# Mutating a nanobody against a virginiamycin B lyase family protein

The target is a virginiamycin B lyase family protein from Actinomycetes, possibly just one domain of it. The site in question combines short β-strands with neighboring loops.

Target sequence: MADSAAEPYALTTGPDGALWFTLVHSGRIGRFVPGREPTSHRLAPDSGPTVITPGPDGALWFTEHKADRIGRITTDGVIDEFDLPTPGCGPFGIAAGPDGALWTALEIGALARVTPADSTT

Starting nanobody (VHH): QVQLQESGGGLVQAGGSLRLSCAASGNTLSIDYTGWYRQAPGKEREFVASISKNGIEEYADSVKGRFTISRDNAKNTVYLQMNSLKPEDTAVYYCAVAVYDERRRRPYYPYWGQGTQVTVSS

The predicted pose of the binder on its target:
Amino acid sequence: MADSAAEPYALTTGPDGALWFTLVHSGRIGRFVPGREPTSHRLAPDSGPTVITPGPDGALWFTEHKADRIGRITTDGVIDEFDLPTPGCGPFGIAAGPDGALWTALEIGALARVTPADSTT
Amino acid sequence: QVQLQESGGGLVQAGGSLRLSCAASGNTLSIDYTGWYRQAPGKEREFVASISKNGIEEYADSVKGRFTISRDNAKNTVYLQMNSLKPEDTAVYYCAVAVYDERRRRPYYPYWGQGTQVTVSS
């Protein structure tokens, strides 16, 4: 009984205490607080957002598998999107690393490292 | 037109370090990312590491934790610091750059350097 057009793929708890999730087919990042209507934020076309995680900078970081991008959304809904260098790299998993950067696993057998130094101002 | 000059290769013992340099000249403002590739005798050319104009770094699984890519924009030069070298790192190392126009995701063929030999002896 799943609605595949709006099906959530991954979710996490954000630093604001809400649930944040990816809507892979519609290209959106959703936010849910129990007892309230969910909201969502549109990404650039053909994004295919997959994994989402809290970052060390207090924002949510996510992969856009279809578009070969890394995305960042603040708890206020401000989105930044960054192209990865290698076309077709297939970013999938993302996590904060012990070095204070975000690390993403790429289907081409590589890791990408993203430092969140200037992403908030 | 972009021209690339690699340097820094050589012979080193296992466990040693080398730093490769890739200096770019010509129309360098159009460079979107710079990467290092390597080819050992009898093998296909393989990806090593790359860095985008936004500073996003990529590393092949075989070199993660040992190699570090960095860039000096004032010199239009990208560096590959290679630590804890192993005999299997022996290869010709090539620098390559990709140039995109404003039409996103249009493939450009990369410009390649001539290559620099790295030999790691046991």
């Amino acid at each position: 009984m799943a609605d595949s057009a709006a099906e959530p793929y991954a979710l996490t708890t954000g630093p604001d205490g809400a649930l944040w999730f990816t809507l892979v087919h519609s290209g959106r990042i959703g936010r849910f607080v129990p007892g309230r209507e969910p909201t969502s934020h549109r990404l650039a076309p053909d994004s295919g957002p997959t994994v989402i995680t809290p970052g060390p900078d207090g924002a949510l970081w996510f992969t856009e598998h279809k578009a070969d991008r890394i995305g960042r959304i603040t708890t206020d809904g401000v989105i930044d999107e960054f192209d990865l260098p290698t076309p077709g790299c297939g970013p999938f998993g993302i996590a904060a690393g012990p070095d204070g950067a975000l690390w993403t696993a790429l289907e081409i057998g590589a890791l990408a490292r993203v430092t969140p130094a200037d992403s908030t101002t | 037109q972009v021209q690339l000059q690699e340097s820094g290769g050589g012979l080193v013992q296992a466990g040693g370090s080398l730093r490769l340099s890739c200096a770019a000249s010509g129309n360098t403002l159009s460079i979107d990312y710079t990467g290092w590739y390597r080819q050992a005798p009898g093998k296909e050319r393989e990806f090593v590491a790359s860095i985008s104009k936004n500073g996003i770094e990529e590393y092949a699984d075989s070199v993660k934790g040992r190699f570090t890519i960095s860039r000096d924009n004032a010199k239009n030069t990208v560096y590959l610091q290679m630590n804890s070298l192993k005999p299997e790192d022996t290869a010709v190392y090539y620098c390559a750059v990709a140039v995109y126009d404003e039409r996103r995701r249009r493939p450009y063929y990369p410009y390649w350097g001539q290559g620099t030999q790295v030999t790691v002896s046991s």

All structures and outcomes here are computed predictions that no experiment has verified. Each mutant is built on and compared with the template, the best design so far. Numbering runs sequentially along each chain rather than following an antibody scheme.

## Y33T

Tyr33 sits in CDR1 of the starting nanobody, which has no reliable pose from which to read contacts. The binder with Y33T should bind more avidly, and it becomes the template. Thr33 only grazes target Pro85, so the gain may come from removing a bulky ring.

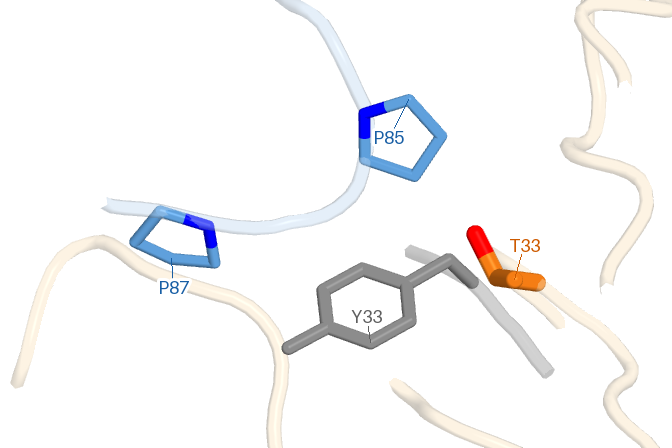
Y33T beside target Pro85 and Pro87, with the old side chain gray, the new one orange and target residues blue. Here and below, any dashes link polar atoms that lie close in one sampled model; the description keeps to bonds found in a majority of the models.

## T33S+S52G+R104I+Y109F

Thr33 grazes target Pro85 and Ser52 in CDR2 rests against it, while Arg104 and Tyr109 in CDR3 make no lasting contact. The predicted effect on binding is favorable, and all four mutations carry forward.

Ser33 lies against target Pro85 and hydrogen-bonds to its backbone, Gly52 just brushes it, and Phe109 meets target Pro87. Ile104 stays free. Binder Ser50 gains a hydrogen bond to target Thr86, though binder Asp32 now approaches target Asp83. A closer fit around the prolines is plausible, but no single mutation can take credit.

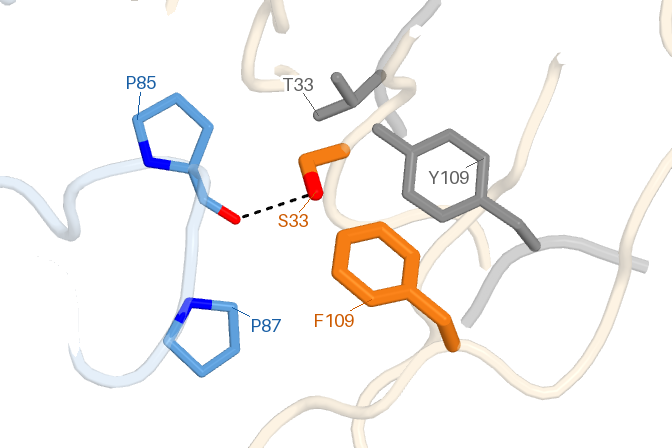
T33S and Y109F with target Pro85 and Pro87.

## A98G

Ala98 in CDR3 has no persistent contact with the target. Predicted affinity improves, so A98G joins the template. Gly98 makes no contact either, but binder Asp32 no longer sits close to the like charge of target Asp83. A more flexible backbone may ease that repulsion indirectly.

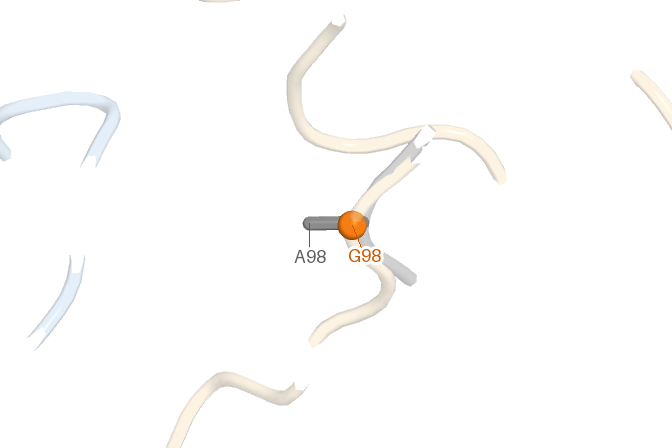
A98G, with no target residue near enough to draw.

## S50A+N54V+P107Y+F109N

In CDR2, Ser50 hydrogen-bonds to target Thr86 and Asn54 to the backbone of target Asp83. In CDR3, Pro107 and Phe109 lean on target Pro87. With these mutations, the complex is expected to form less readily, so the template stands.

Tyr107 spreads across target Asp83, Leu84, Pro85 and Pro87, but Ala50 and Val54 lose the hydrogen bonds and Asn109 hardly reaches Pro87. The added packing apparently cannot repay those losses.

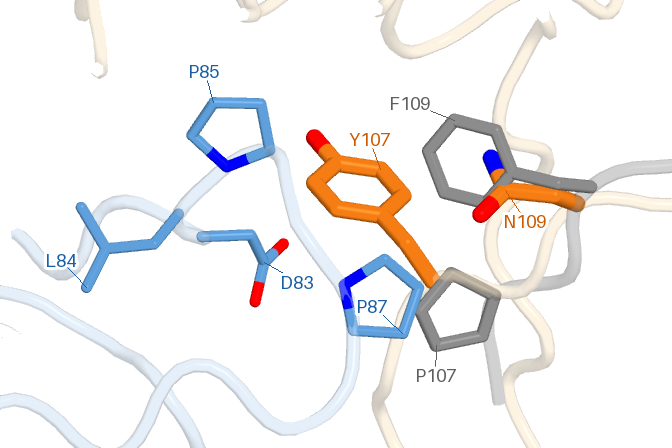
P107Y and F109N with target Asp83, Leu84, Pro85 and Pro87.

## P107V

Binder Pro107 rests on target Pro87. The P107V mutant should bind about as avidly as the template, which keeps proline. Valine makes the same contact, suggesting that another compact nonpolar side chain can do this job.

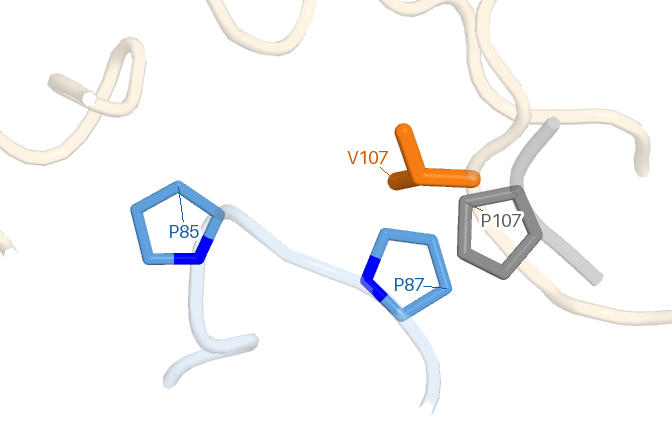
P107V near target Pro85 and Pro87.

## S33L+N54T+Y59F+F109W

Binder Ser33, Asn54 and Tyr59 (CDR2) hydrogen-bond to the target backbone at Pro85, Asp83 and Leu111, respectively, and Phe109 touches target Pro87. The computed effect is strongly unfavorable, and the set is dropped.

No reliable pose remains. Leucine at 33 lacks the hydroxyl and might crowd the target loop, but the four effects cannot be separated.

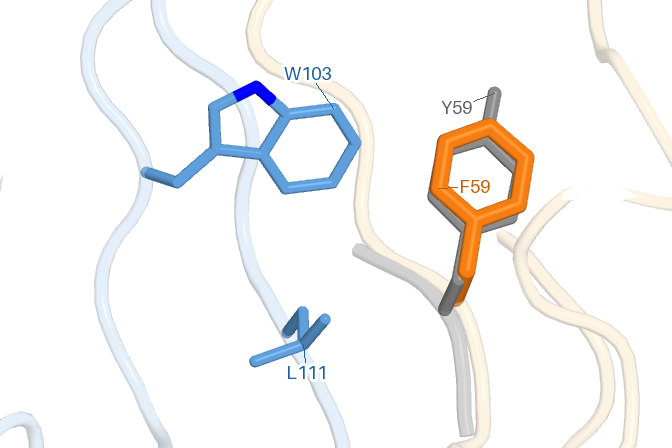
Y59F with target Trp103 and Leu111.

## I104R

This restores the original CDR3 arginine in place of Ile104, which has no regular target partner. Predicted affinity is roughly maintained, and the template keeps isoleucine. Arg104 also stays off the target, which probably explains why its charge matters so little.

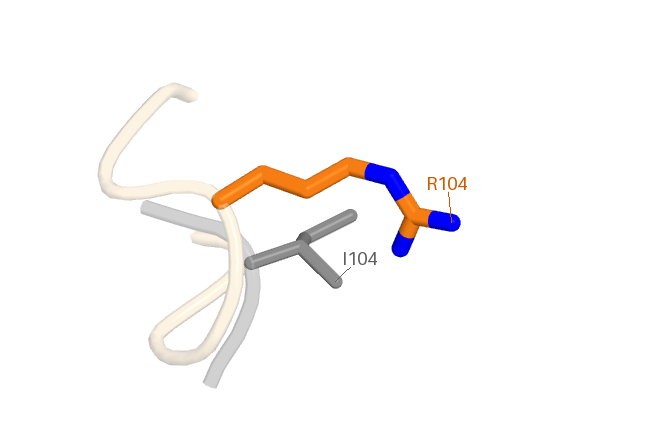
I104R, with no target residue within drawing range.

## G52H+I56D+Y59N+P107T

Binder Gly52 skims target Pro85, and Ile56 in CDR2 nestles among target Leu84, Pro85 and Val114. Binder Tyr59 and Pro107 meet target Leu111 and Pro87, respectively. If the binder undergoes these mutations, its complex should form far less readily, so none is kept.

The mutant cannot be placed with confidence. A charge on a hydrophobic patch at 56 and a ring at 52 are both plausible causes.

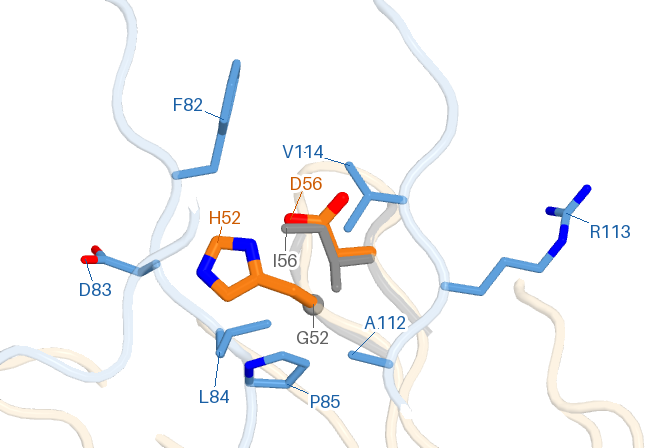
I56D and G52H laid onto the template's pose, near target Leu84, Pro85 and Val114.

## G52D

Binder Gly52, which lightly touches target Pro85, now changes alone. The binder with G52D should bind much less avidly, and glycine stays. There is no dependable pose to inspect, but aspartate could crowd target Pro85 or repel nearby target Asp83.

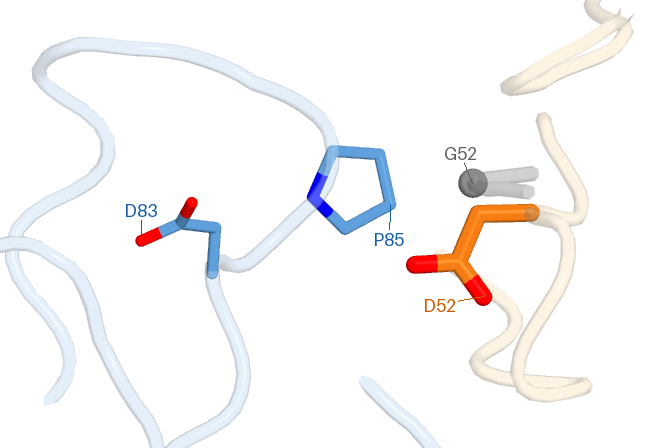
G52D with target Asp83 and Pro85.

## E58W

Glu58 in CDR2 fits against target Pro85, Leu106 and Ala112 and hydrogen-bonds to both the backbone and side chain of target Thr86. The predicted effect of tryptophan is highly unfavorable, and it is discarded. No convincing pose survives, probably because the indole is too large and cannot accept hydrogen bonds as a carboxylate does.

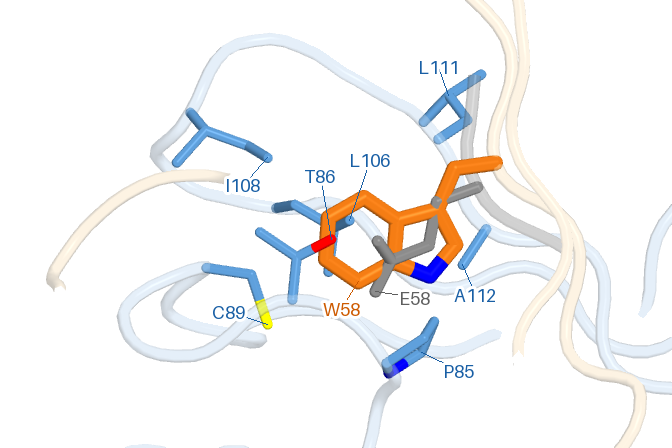
E58W among target Pro85, Thr86, Leu106 and Ala112.

## I56V

This trims one carbon from binder Ile56, which contacts target Leu84, Pro85 and Val114. Modelled affinity worsens, so isoleucine remains.

Val56 no longer reaches target Leu84. Binder Ser33 and Ser50 also lose their hydrogen bonds, and Phe109 leaves target Pro87. Filling this patch seems to help seat the surrounding interface.

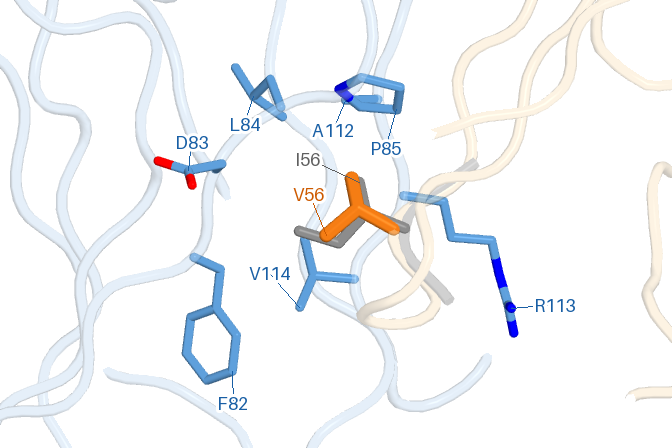
I56V with target Leu84, Pro85 and Val114.

## E57A

Glu57 in CDR2 pairs backbone to backbone with target Arg113, lies along it and forms a salt bridge with it. With E57A, the complex is predicted to form far less readily, and the template is unchanged.

Ala57 keeps only the backbone bond. Losing the complementary charge and the side-chain packing is the likely cost.

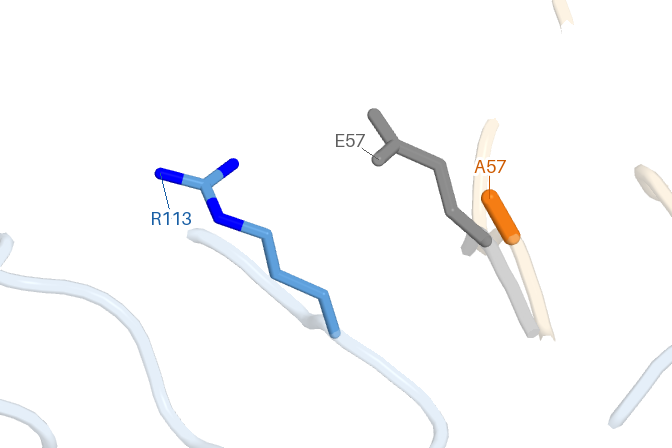
E57A opposite target Arg113.

## S33D+E58A+Y108T+F109Y

Binder Ser33 bonds to target Pro85, Glu58 holds target Thr86, and Phe109 touches target Pro87. Tyr108 in CDR3 has no stable contact. This mutant should bind less avidly than the template and is set aside.

Asp33 bonds to the backbone of target Thr86, Tyr109 retains target Pro87 and Thr108 grazes it. However, Ala58 touches only target Ala112, and binder Glu57 loses its salt bridge. The missing Glu58 bonds may matter, though four simultaneous changes leave that uncertain.

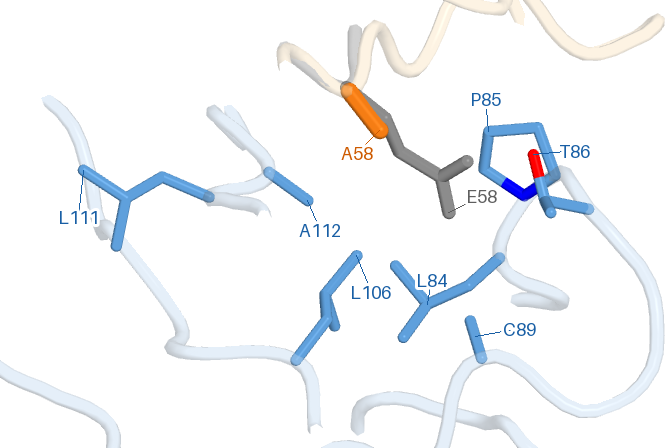
E58A from the combined mutant, with target Pro85, Thr86, Leu106 and Ala112.

## G52S+I56V+E58Y+F109Y

Binder Gly52, Ile56 and Glu58 all border target Pro85, while Phe109 sits on target Pro87. The expected effect on binding is severely unfavorable, and nothing carries forward.

No trustworthy pose emerges. Tyr58 is a reasonable suspect given the tryptophan result, and I56V carries its own penalty. Ser52 and Tyr109 both appear in earlier designs that hold a pose.

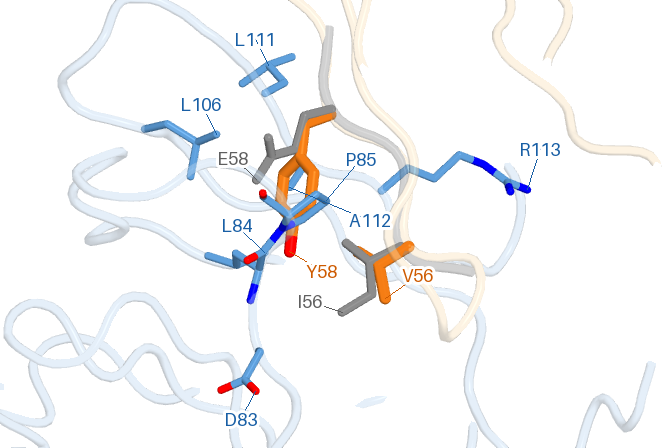
E58Y and I56V laid onto the template's pose, with target Leu84, Pro85, Leu106 and Ala112.

## E58A

Here the only change is at binder Glu58, the partner of target Pro85, Thr86, Leu106 and Ala112. Computed affinity falls, so glutamate stays.

Ala58 again retains only target Ala112, and binder Glu57 again loses its salt bridge. Alanine seems to forfeit the hydrogen bonds while still fitting, which would explain why it costs less than an aromatic ring.

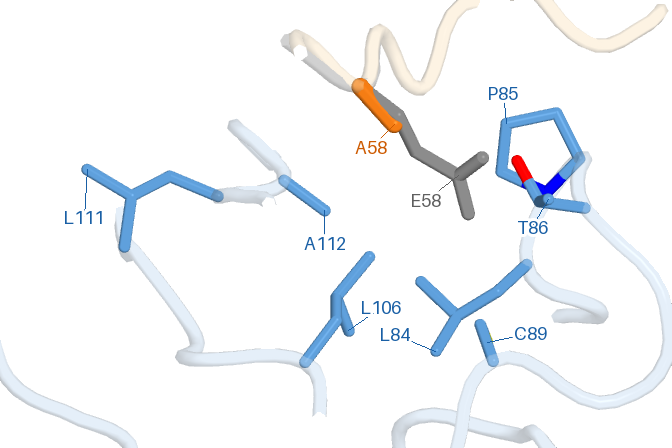
E58A alone, with target Pro85, Thr86, Leu106 and Ala112.

## Y59M

Binder Tyr59 pairs with target Leu111 through their backbones. With Y59M, the complex should form about as readily, and the template keeps tyrosine.

Met59 preserves the bond, which needs no side-chain atoms. Binder Glu57 loses its salt bridge here without an evident penalty, so that bridge alone does not explain the large E57A effect.

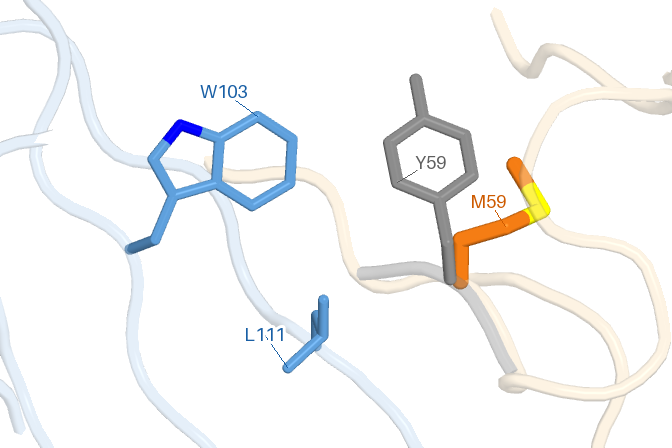
Y59M with target Trp103 and Leu111.

## The final design and what the target wants

The best design is the template established by A98G, carrying Y33S+S52G+A98G+R104I+Y109F. It is predicted to bind far better than the start, with moderate confidence in its interface.

Final sequence: QVQLQESGGGLVQAGGSLRLSCAASGNTLSIDSTGWYRQAPGKEREFVASIGKNGIEEYADSVKGRFTISRDNAKNTVYLQMNSLKPEDTAVYYCAVGVYDERIRRPYFPYWGQGTQVTVSS

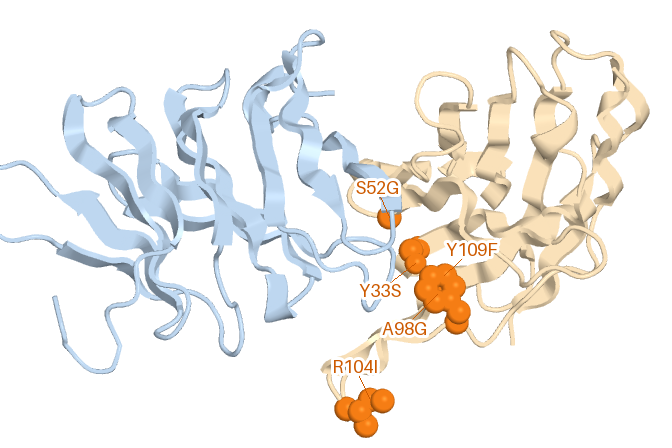
The final complex, with the target pale blue, the binder pale orange and side chains that differ from the start as orange spheres.

The predictions favor a binder that lays CDR2 and the adjoining framework along the target's strand, with backbone bonds from binder positions 57, 59 and 61 to target Arg113, Leu111 and Gly109. Three binder side chains have the clearest support: Ile56 fills a hydrophobic patch, Glu57 complements target Arg113, and Glu58 hydrogen-bonds to target Thr86.

Around target Pro85, they favor small binder residues at 33 and 52, with Gly98 apparently helping indirectly. Polar Ser50 and Asn54 and aromatic Phe109 look useful, although they change only in combinations. Binder positions 59, 104 and 107 tolerate methionine, arginine and valine, respectively. The changes to avoid are bulk at 33, aspartate at 52, shorter side chains at 56 through 58, and especially an aromatic ring at 58.